# A minibinder for a Caulobacterales response regulatory domain

The target is a response regulatory domain-containing protein from Caulobacterales. Its binding site is a helical surface bordered by loops, approached here by an 85-residue minibinder.

Target sequence: MKPPSKVMIVEDEALVAMMVEDMLGDLGCEVAGSFGAVDDALAWLDSGQPAPDGAVLDVNIGGEMVFPVAEALREQGVPFVFATGYGDLPRRGFENVEVLAKPINVGALRQAIDKFRAG

Starting binder sequence: MSLIERLLEKLKNAPKAYYFAVLIANVIRRGQRGEDVELLVRRLERWRAQFKKELAEADPGDVRREEDIRDLRGLIEEYLAEVAQ

The two are predicted to dock like this:
């Protein structure tokens, strides 16, 4: 049996992060790390920890845009999806990245995570 | 009309609160079907505790956020009371 996917979360609202973590657990995933700020997520990616298998990124994190984290993940070859409310578009340089509408549906999250391993 | 349905209608134009209500409702509906009730009760207890913390940390005068958080906690509390009976 393959080990569970290890998924990074970037989300500034602690309750939303807890709920997403619980959805990932329902899907058989592990949380690689959960970060409420862009700088914390970037520091973790640079820390020598094993790269996550994928990531779920809230586009707007406390008034900061998550795109520096997305660029760092791309540089490490880590797949990811965005979570958005209200059509936070366009995402320059990320036009082909899948976007999950909030409230996140567990079925849509499952499909996105399945693609992390296929690619 | 159930408390879940009334709350979803009340919050339909409050996007963040509506998001939380949908997630909570989905967990409650799983528990009502008998799926992993002990796990889901512990999950809802953790979520309730986080809402209490957020109320304690809320900006003074943010009446809408406080009301929304109380509504969401109320949904959790009603289900937990049902299970305890």
């Amino acid at each position: 049996m393959k080990p569970p996917s290890k998924v990074m979360i970037v989300e500034d609202e602690a309750l939303v992060a807890m709920m997403v973590e619980d959805m990932l657990g329902d899907l058989g995933c592990e949380v690689a790390g959960s970060f409420g700020a862009v700088d914390d997520a970037l520091a973790w990616l640079d820390s020598g920890q094993p790269a996550p298998d994928g990531a779920v990124l809230d586009v707007n994190i406390g008034g900061e845009m998550v795109f520096p984290v997305a660029e760092a993940l791309r540089e490490q070859g880590v797949p990811f999806v965005f979570a958005t409310g209200y059509g936070d578009l366009p995402r320059r340089g990320f036009e082909n990245v899948e976007v999950l509408a909030k409230p996140i549906n567990v079925g849509a999250l499952r499909q996105a995570i399945d693609k992390f391993r296929a690619g | 009309m159930s408390l879940i349905e009334r709350l979803l209608e009340k919050l339909k134009n409050a996007p963040k609160a509506y998001y939380f209500a949908v997630l909570i409702a989905n967990v409650i509906r799983r528990g009502q079907r008998g799926e992993d009730v002990e796990l889901l009760v512990r999950r809802l207890e953790r979520w309730r505790a986080q809402f209490k913390k957020e109320l304690a940390e809320a900006d003074p005068g943010d009446v809408r956020r406080e009301e929304d958080i109380r509504d969401l906690r109320g949904l959790i509390e009603e289900y937990l009371a049902e299970v305890a009976q």

On the target, Leu15, Val16, Met18, Met19 and Met23 form a hydrophobic patch, with the acidic Glu13 at one end and Asp22 and Asp26 toward the other. Nearby loops carry Gly85, Tyr86, Lys102, Pro103 and Ile104. The binder faces this surface with its second and third helices.

All structures and binding effects here are computed rather than measured, so they may be mistaken. Each round makes one mutation in the running best, which is initially the starting binder.

## The hydrophobic patch and its rim

How does predicted affinity change with W47F?

Predicted affinity falls, and the mutation is dropped. Trp47, on the binder's third helix, lies against the target's Leu15, Met19 and Asp22 and hydrogen-bonds to Asp22. Phenylalanine is smaller and lacks the ring NH that can donate this bond. Either difference could matter, but the variant cannot be placed reliably on the target, so its contacts are unknown.

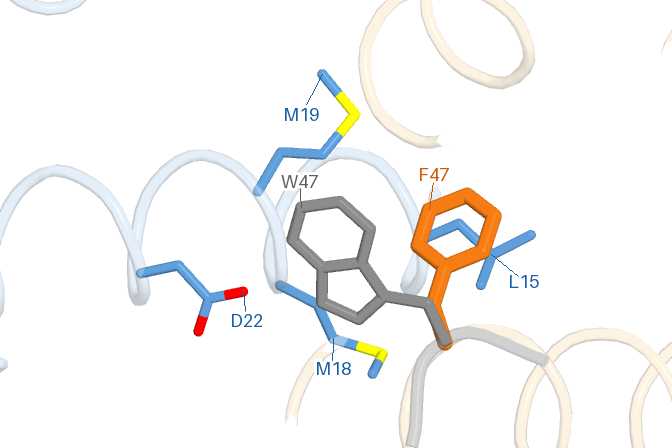
W47F is shown with the old side chain in gray, the new one in orange, and target residues Leu15, Met18, Met19 and Asp22 in blue. These views use one predicted model apiece and draw its polar contacts as dashes; the discussion ignores those that don't recur across predictions.

Suppose E54N is swapped in. Would that be an upgrade for binding?

No, it is a large predicted downgrade, so the binder keeps Glu54. This third-helix residue only grazes the target's Leu15, and the asparagine variant has no dependable bound arrangement. The contacts do not explain the loss, though asparagine's poorer fit to helices may contribute.

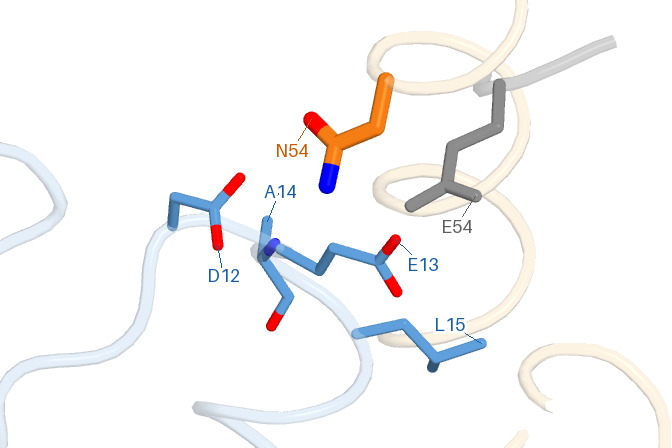
E54N is shown with the variant laid onto the earlier design's pose, near target residues Asp12, Glu13, Ala14 and Leu15.

What is the binding consequence of L23Y?

Predicted binding is greatly enhanced, and this variant becomes the running best. Leu23, on the binder's second helix, touches only the target's Met19. Tyrosine keeps that contact, reaches the target's Met23, Pro103 and Ile104, and hydrogen-bonds to the Ile104 backbone. Its longer, hydroxyl-tipped side chain seems to suit the gap between helix and loop, outweighing a lost contact between binder Tyr19 and target Val16.

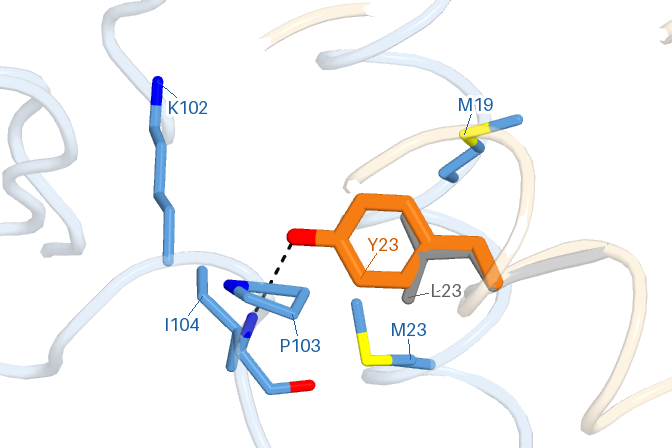
L23Y is shown among target residues Met19, Met23, Lys102, Pro103 and Ile104.

Is binding preserved, improved or reduced following R46L?

It is predicted to be reduced, so Arg46 stays on the binder's third helix. Arginine forms a salt bridge with the target's Asp22, whereas leucine merely brushes Met18. Binder Trp47 gains contact with Met18, but binder Val22 and Tyr23 lose packing against the target's Pro103 loop. The missing charge pair is a likely cause, perhaps compounded by the looser loop contact.

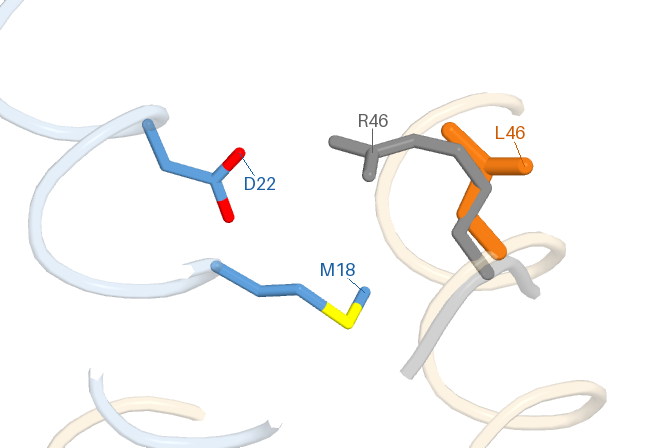
R46L is shown beside target residues Met18 and Asp22.

## The loops and acidic edges

What binding outcome is expected for P15A, relative to the running best?

Binding is likely much impaired, and the proline stays. Pro15, on the binder's second helix, touches the target's Tyr86 in the starting design but has no consistent partner in the running best. The alanine variant cannot be positioned with confidence. Contacts offer no explanation, although proline's rigid ring might help set the local backbone shape.

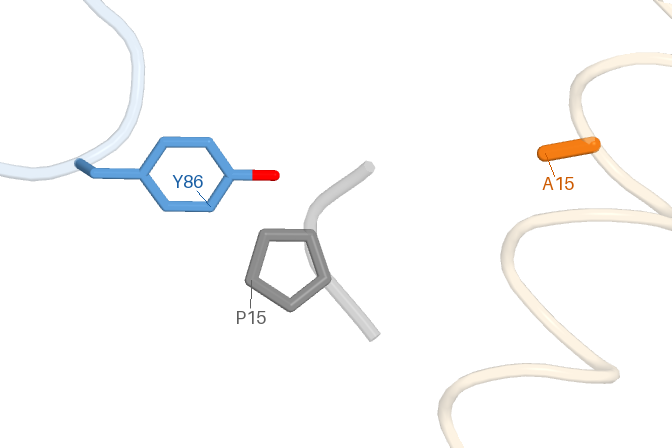
P15A is shown with the variant laid onto the earlier design's pose, near target Tyr86.

Compared with the running best, does the K16Y version have improved binding?

No, predicted binding is on a par, and the mutation is not kept. Lys16, on the binder's second helix, forms a salt bridge with the target's Glu13, while tyrosine finds no lasting contact. Binder Val22 and Tyr23 leave target Pro103, Tyr23 trades its Ile104 hydrogen bond for one to target Asp22, and binder Arg46 gains a bridge to target Glu21. These gains and losses may cancel.

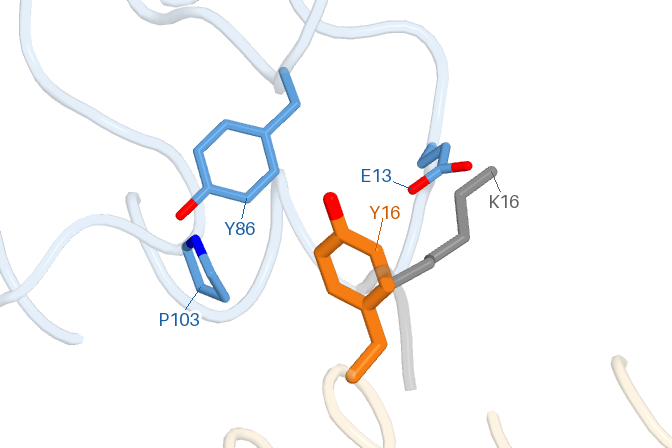
K16Y is shown with target residues Glu13, Tyr86 and Pro103.

What happens to predicted affinity with V22L?

Predicted affinity holds steady, and the running best is unchanged. Val22, on the binder's second helix, rests against the target's Pro103, a contact leucine does not maintain. Binder Tyr19 and Tyr23 shed some of their packing but gain hydrogen bonds to the target's Ile104 backbone and Asp22, respectively, which may compensate.

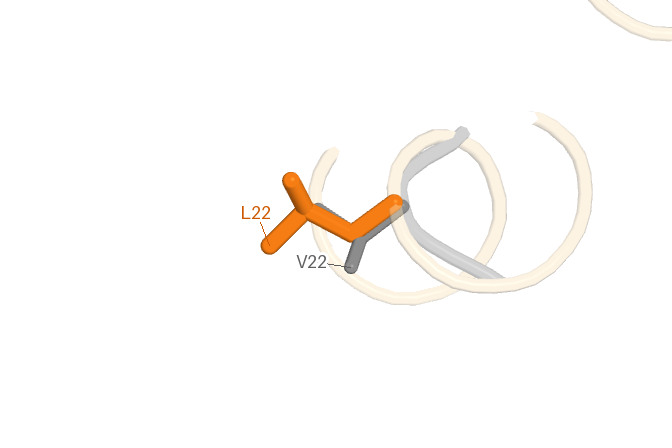
V22L is shown with the old binder laid onto the new pose and no target residue close enough to draw.

Would swapping in R30Q be an upgrade for binding?

No, it is a predicted downgrade and is set aside. Arg30, on the binder's second helix, makes a salt bridge with the target's Asp26. Glutamine is shorter and neutral and holds no stable contact, which suggests that this acidic edge rewards a long, positively charged partner.

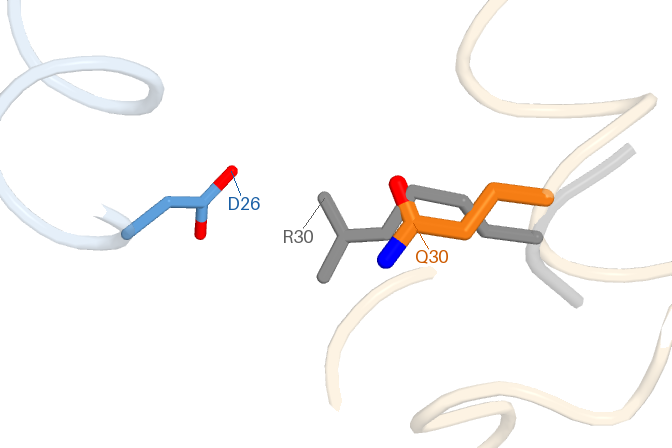
R30Q is shown next to target Asp26.

What does Y19A mean for binding to the target?

Modelled binding is essentially unaltered, and Tyr19 remains on the binder's second helix. Its ring lies across the target's Gly85, Lys102 and Pro103, while alanine reaches only Pro103. Binder Trp47 also loses its packing against target Asp22. Despite its broad footprint, the Tyr19 ring appears to contribute little.

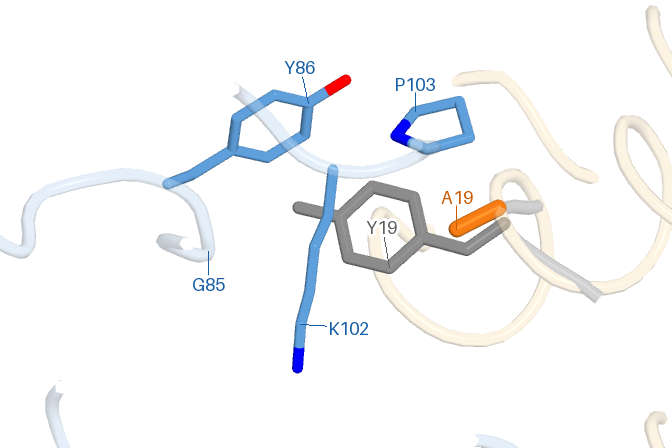
Y19A is shown with target residues Gly85, Tyr86, Lys102 and Pro103.

Does Y19E preserve, improve or reduce binding?

Predicted binding is preserved, leaving the running best as it is. Glutamate gives up the target's Gly85 and Lys102, keeps Pro103 and adds Met19. Among other adjustments, binder Val22 and Tyr23 part from Pro103, and Tyr23 hydrogen-bonds to target Asp22. The position seems able to accommodate a negative charge.

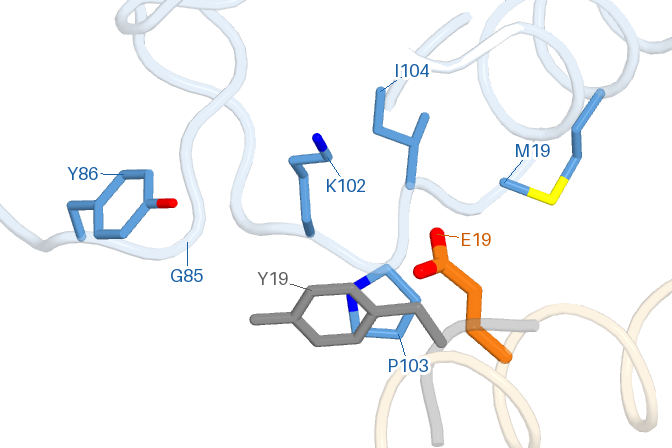
Y19E is shown with target residues Met19, Gly85, Tyr86, Lys102, Pro103 and Ile104.

Relative to the running best, how is R30L expected to fare?

Binding is likely severely impaired, so the binder retains Arg30. Like glutamine, leucine loses the salt bridge to the target's Asp26 and makes no regular contact in its place. The contacts do not show why the penalty is larger here, but a nonpolar side chain may be especially unsuited to this charged edge.

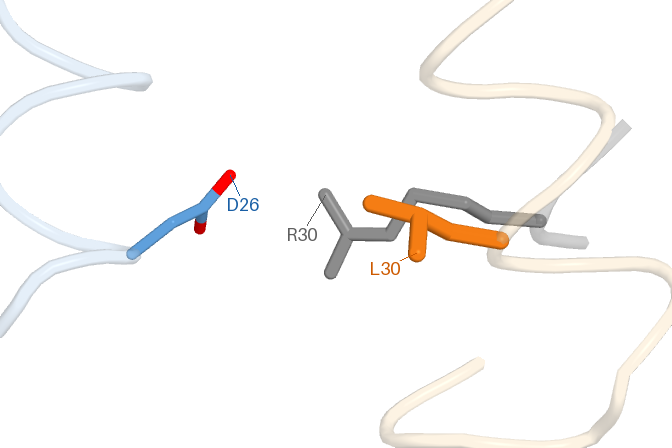
R30L is shown next to target Asp26.

Does the Y23E version bind better than the running best?

No, predicted binding declines, and the binder keeps Tyr23. Glutamate touches only the target's Met19, losing Met23, Pro103 and Ile104 along with the backbone hydrogen bond. Binder Tyr19 regains target Val16, much as with the original leucine. A shorter, charged side chain probably cannot fill this largely hydrophobic gap as tyrosine does.

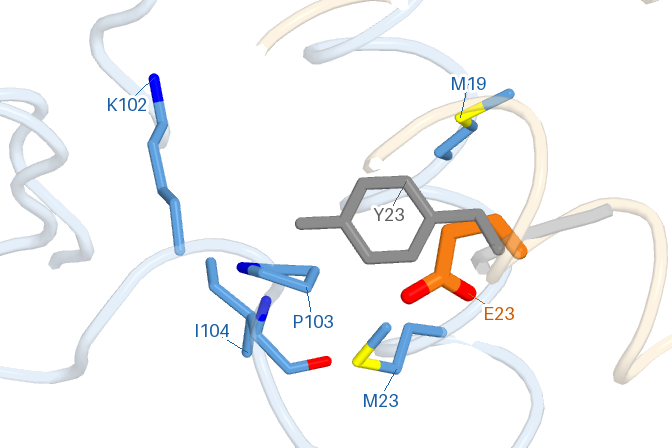
Y23E is shown among target residues Met19, Met23, Lys102, Pro103 and Ile104.

## Along the target helix

What change in predicted affinity results from F20K?

Predicted affinity rises sharply, and F20K joins L23Y in the running best. Phe20, on the binder's second helix, sits against the target's Leu15, Val16 and Met19. Lysine keeps Val16 and Met19 and forms a salt bridge with target Glu13, which binder Lys16 releases. Binder Ile24 also comes into contact with Met19. Lysine plausibly suits this boundary because its hydrocarbon stem covers the hydrophobic patch while its charged tip reaches the acid.

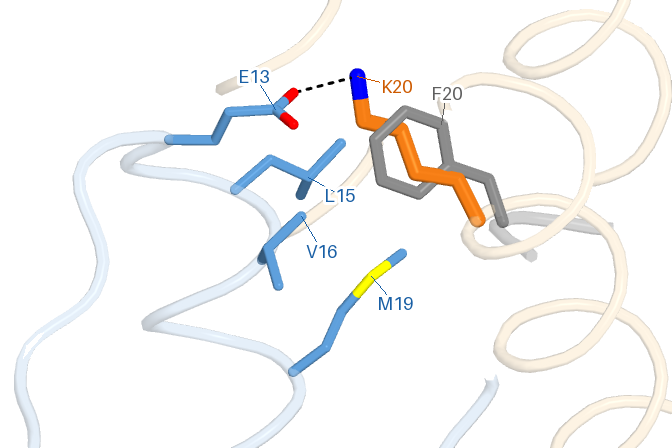
F20K is shown with target residues Glu13, Leu15, Val16 and Met19.

Suppose R43V is introduced. Is that an upgrade for binding?

No, it is a steep predicted downgrade and is dropped. Arg43, on the binder's third helix, forms salt bridges with the target's Asp22 and Asp26. Valine touches Met19 and Asp22 but cannot pair with either charge. The binder shifts, rearranging its second-helix contacts and breaking the bridge from its Lys20 to target Glu13. Arg43 may therefore help hold the whole interface in register.

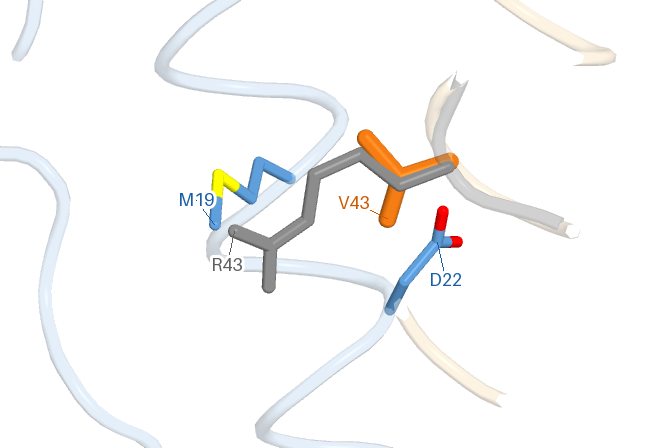
R43V is shown with the old binder laid onto the new pose, beside target residues Met19 and Asp22.

## Around the target's Pro103 loop

What consequence does Y23F have for binding?

Computed binding is reduced, so the binder's Tyr23 stays. Phenylalanine still meets the target's Met19 and Met23 but loses Pro103, Ile104 and the backbone hydrogen bond. New contacts from binder Tyr18 to target Pro103 and binder Tyr19 to target Val16 do not make up the difference. Because only the hydroxyl is removed, this round suggests that it helps tie the ring to the loop.

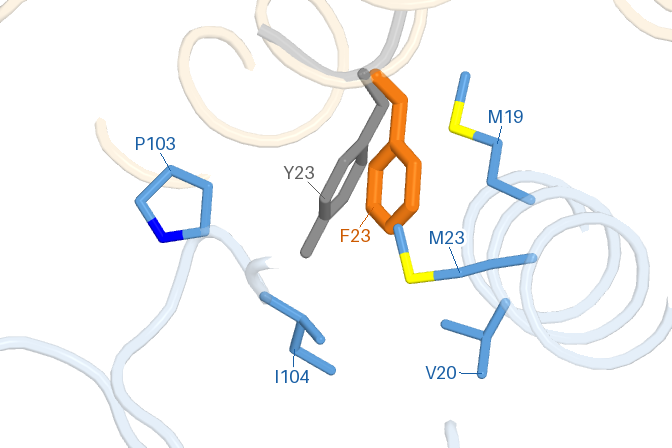
Y23F is shown among target residues Met19, Val20, Met23, Pro103 and Ile104.

Following Y19I, is binding preserved, improved or reduced?

It is predicted to be preserved, and the mutation is not carried forward. Isoleucine leans on the target's Lys102 and Pro103, just as tyrosine does in the running best. Together with alanine and glutamate, this suggests that binder position 19 needs no aromatic ring.

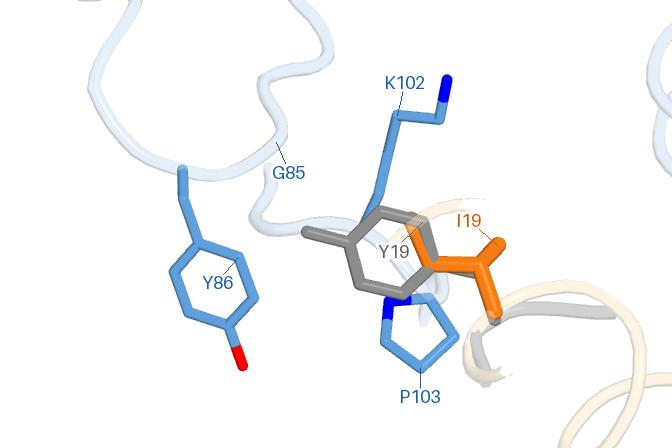
Y19I is shown with target residues Gly85, Tyr86, Lys102 and Pro103.

What outcome is expected for Y19K against the running best?

Binding is likely impaired, and the binder keeps Tyr19. Lysine touches the same target residues, Lys102 and Pro103, so lost contacts are not the explanation. Repulsion from the target's Lys102, or from the binder's neighbouring Lys20, would fit the tolerance for neutral and acidic replacements, although alanine and glutamate are tested without Lys20 present.

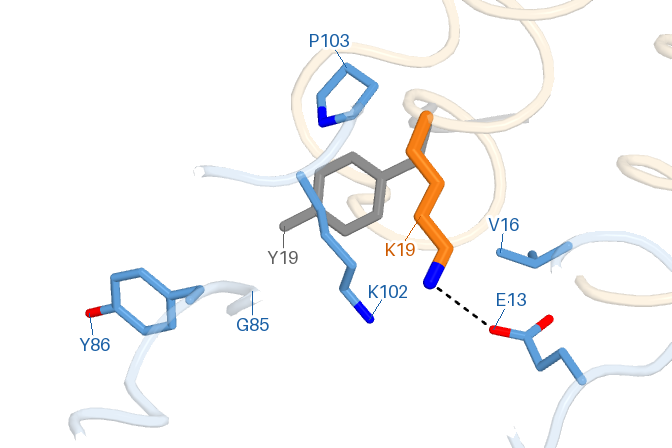
Y19K is shown with target residues Glu13, Val16, Gly85, Tyr86, Lys102 and Pro103.

Compared with the running best, does V22G improve binding?

No, modelled binding declines, and the binder's Val22 is retained. Glycine scarcely reaches the target's Pro103, where valine rests, and binder Tyr19 loses Pro103 too. Since leucine gives up valine's contact without a clear penalty, the cause may instead be glycine's tendency to loosen helices, or the lack of compensating contacts.

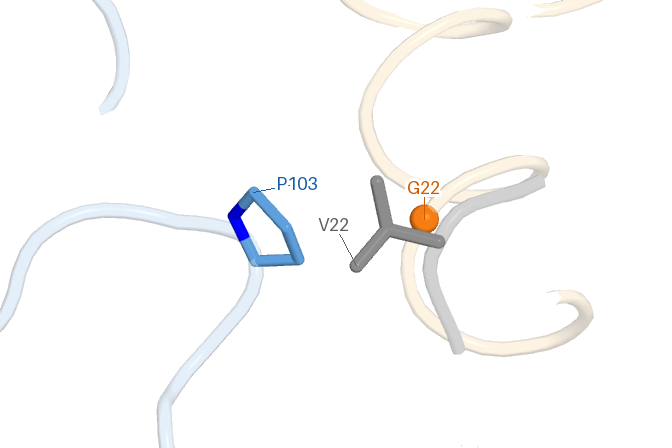
V22G is shown beside target Pro103.

## The whole interface

The best design overall carries L23Y and F20K. It is predicted to bind far better than the starting binder, with a confidently modelled interface.

Final binder sequence: MSLIERLLEKLKNAPKAYYKAVYIANVIRRGQRGEDVELLVRRLERWRAQFKKELAEADPGDVRREEDIRDLRGLIEEYLAEVAQ

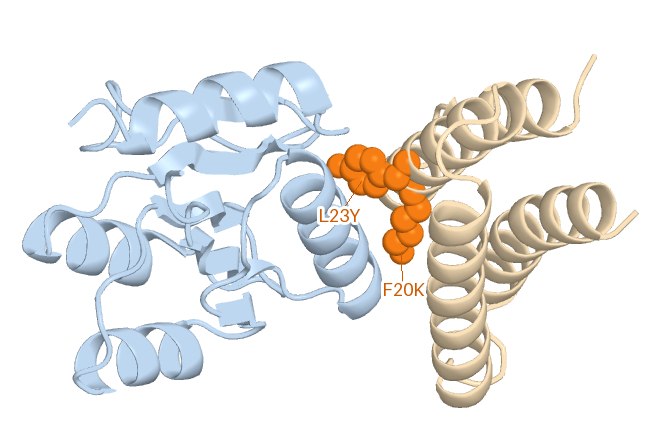
The whole final complex is shown with the target in pale blue, the binder in pale orange, and the side chains changed by F20K and L23Y as orange spheres.

The predictions favor a binder that covers the target's hydrophobic patch with side chains that also reach polar partners at its border. At binder position 23, tyrosine outperforms leucine, glutamate and phenylalanine, spanning from the target's methionines to its Ile104 backbone. At position 20, lysine outperforms phenylalanine and pairs with target Glu13. At position 47, tryptophan is preferred to phenylalanine, covering target Leu15 and Met19 while hydrogen-bonding to Asp22.

They also favor arginines at binder positions 30, 43 and 46, facing the target's Asp22 and Asp26, where every neutral replacement tried lowers predicted binding. Binder Pro15 and Glu54 are worth keeping, although their contacts do not reveal why.

There is more freedom at binder position 16, which accepts tyrosine, at 22, which accepts leucine, and at 19, which accepts alanine, glutamate or isoleucine. Even at these tolerant positions, the predictions favor avoiding glycine at 22 and lysine at 19, next to the target's Lys102.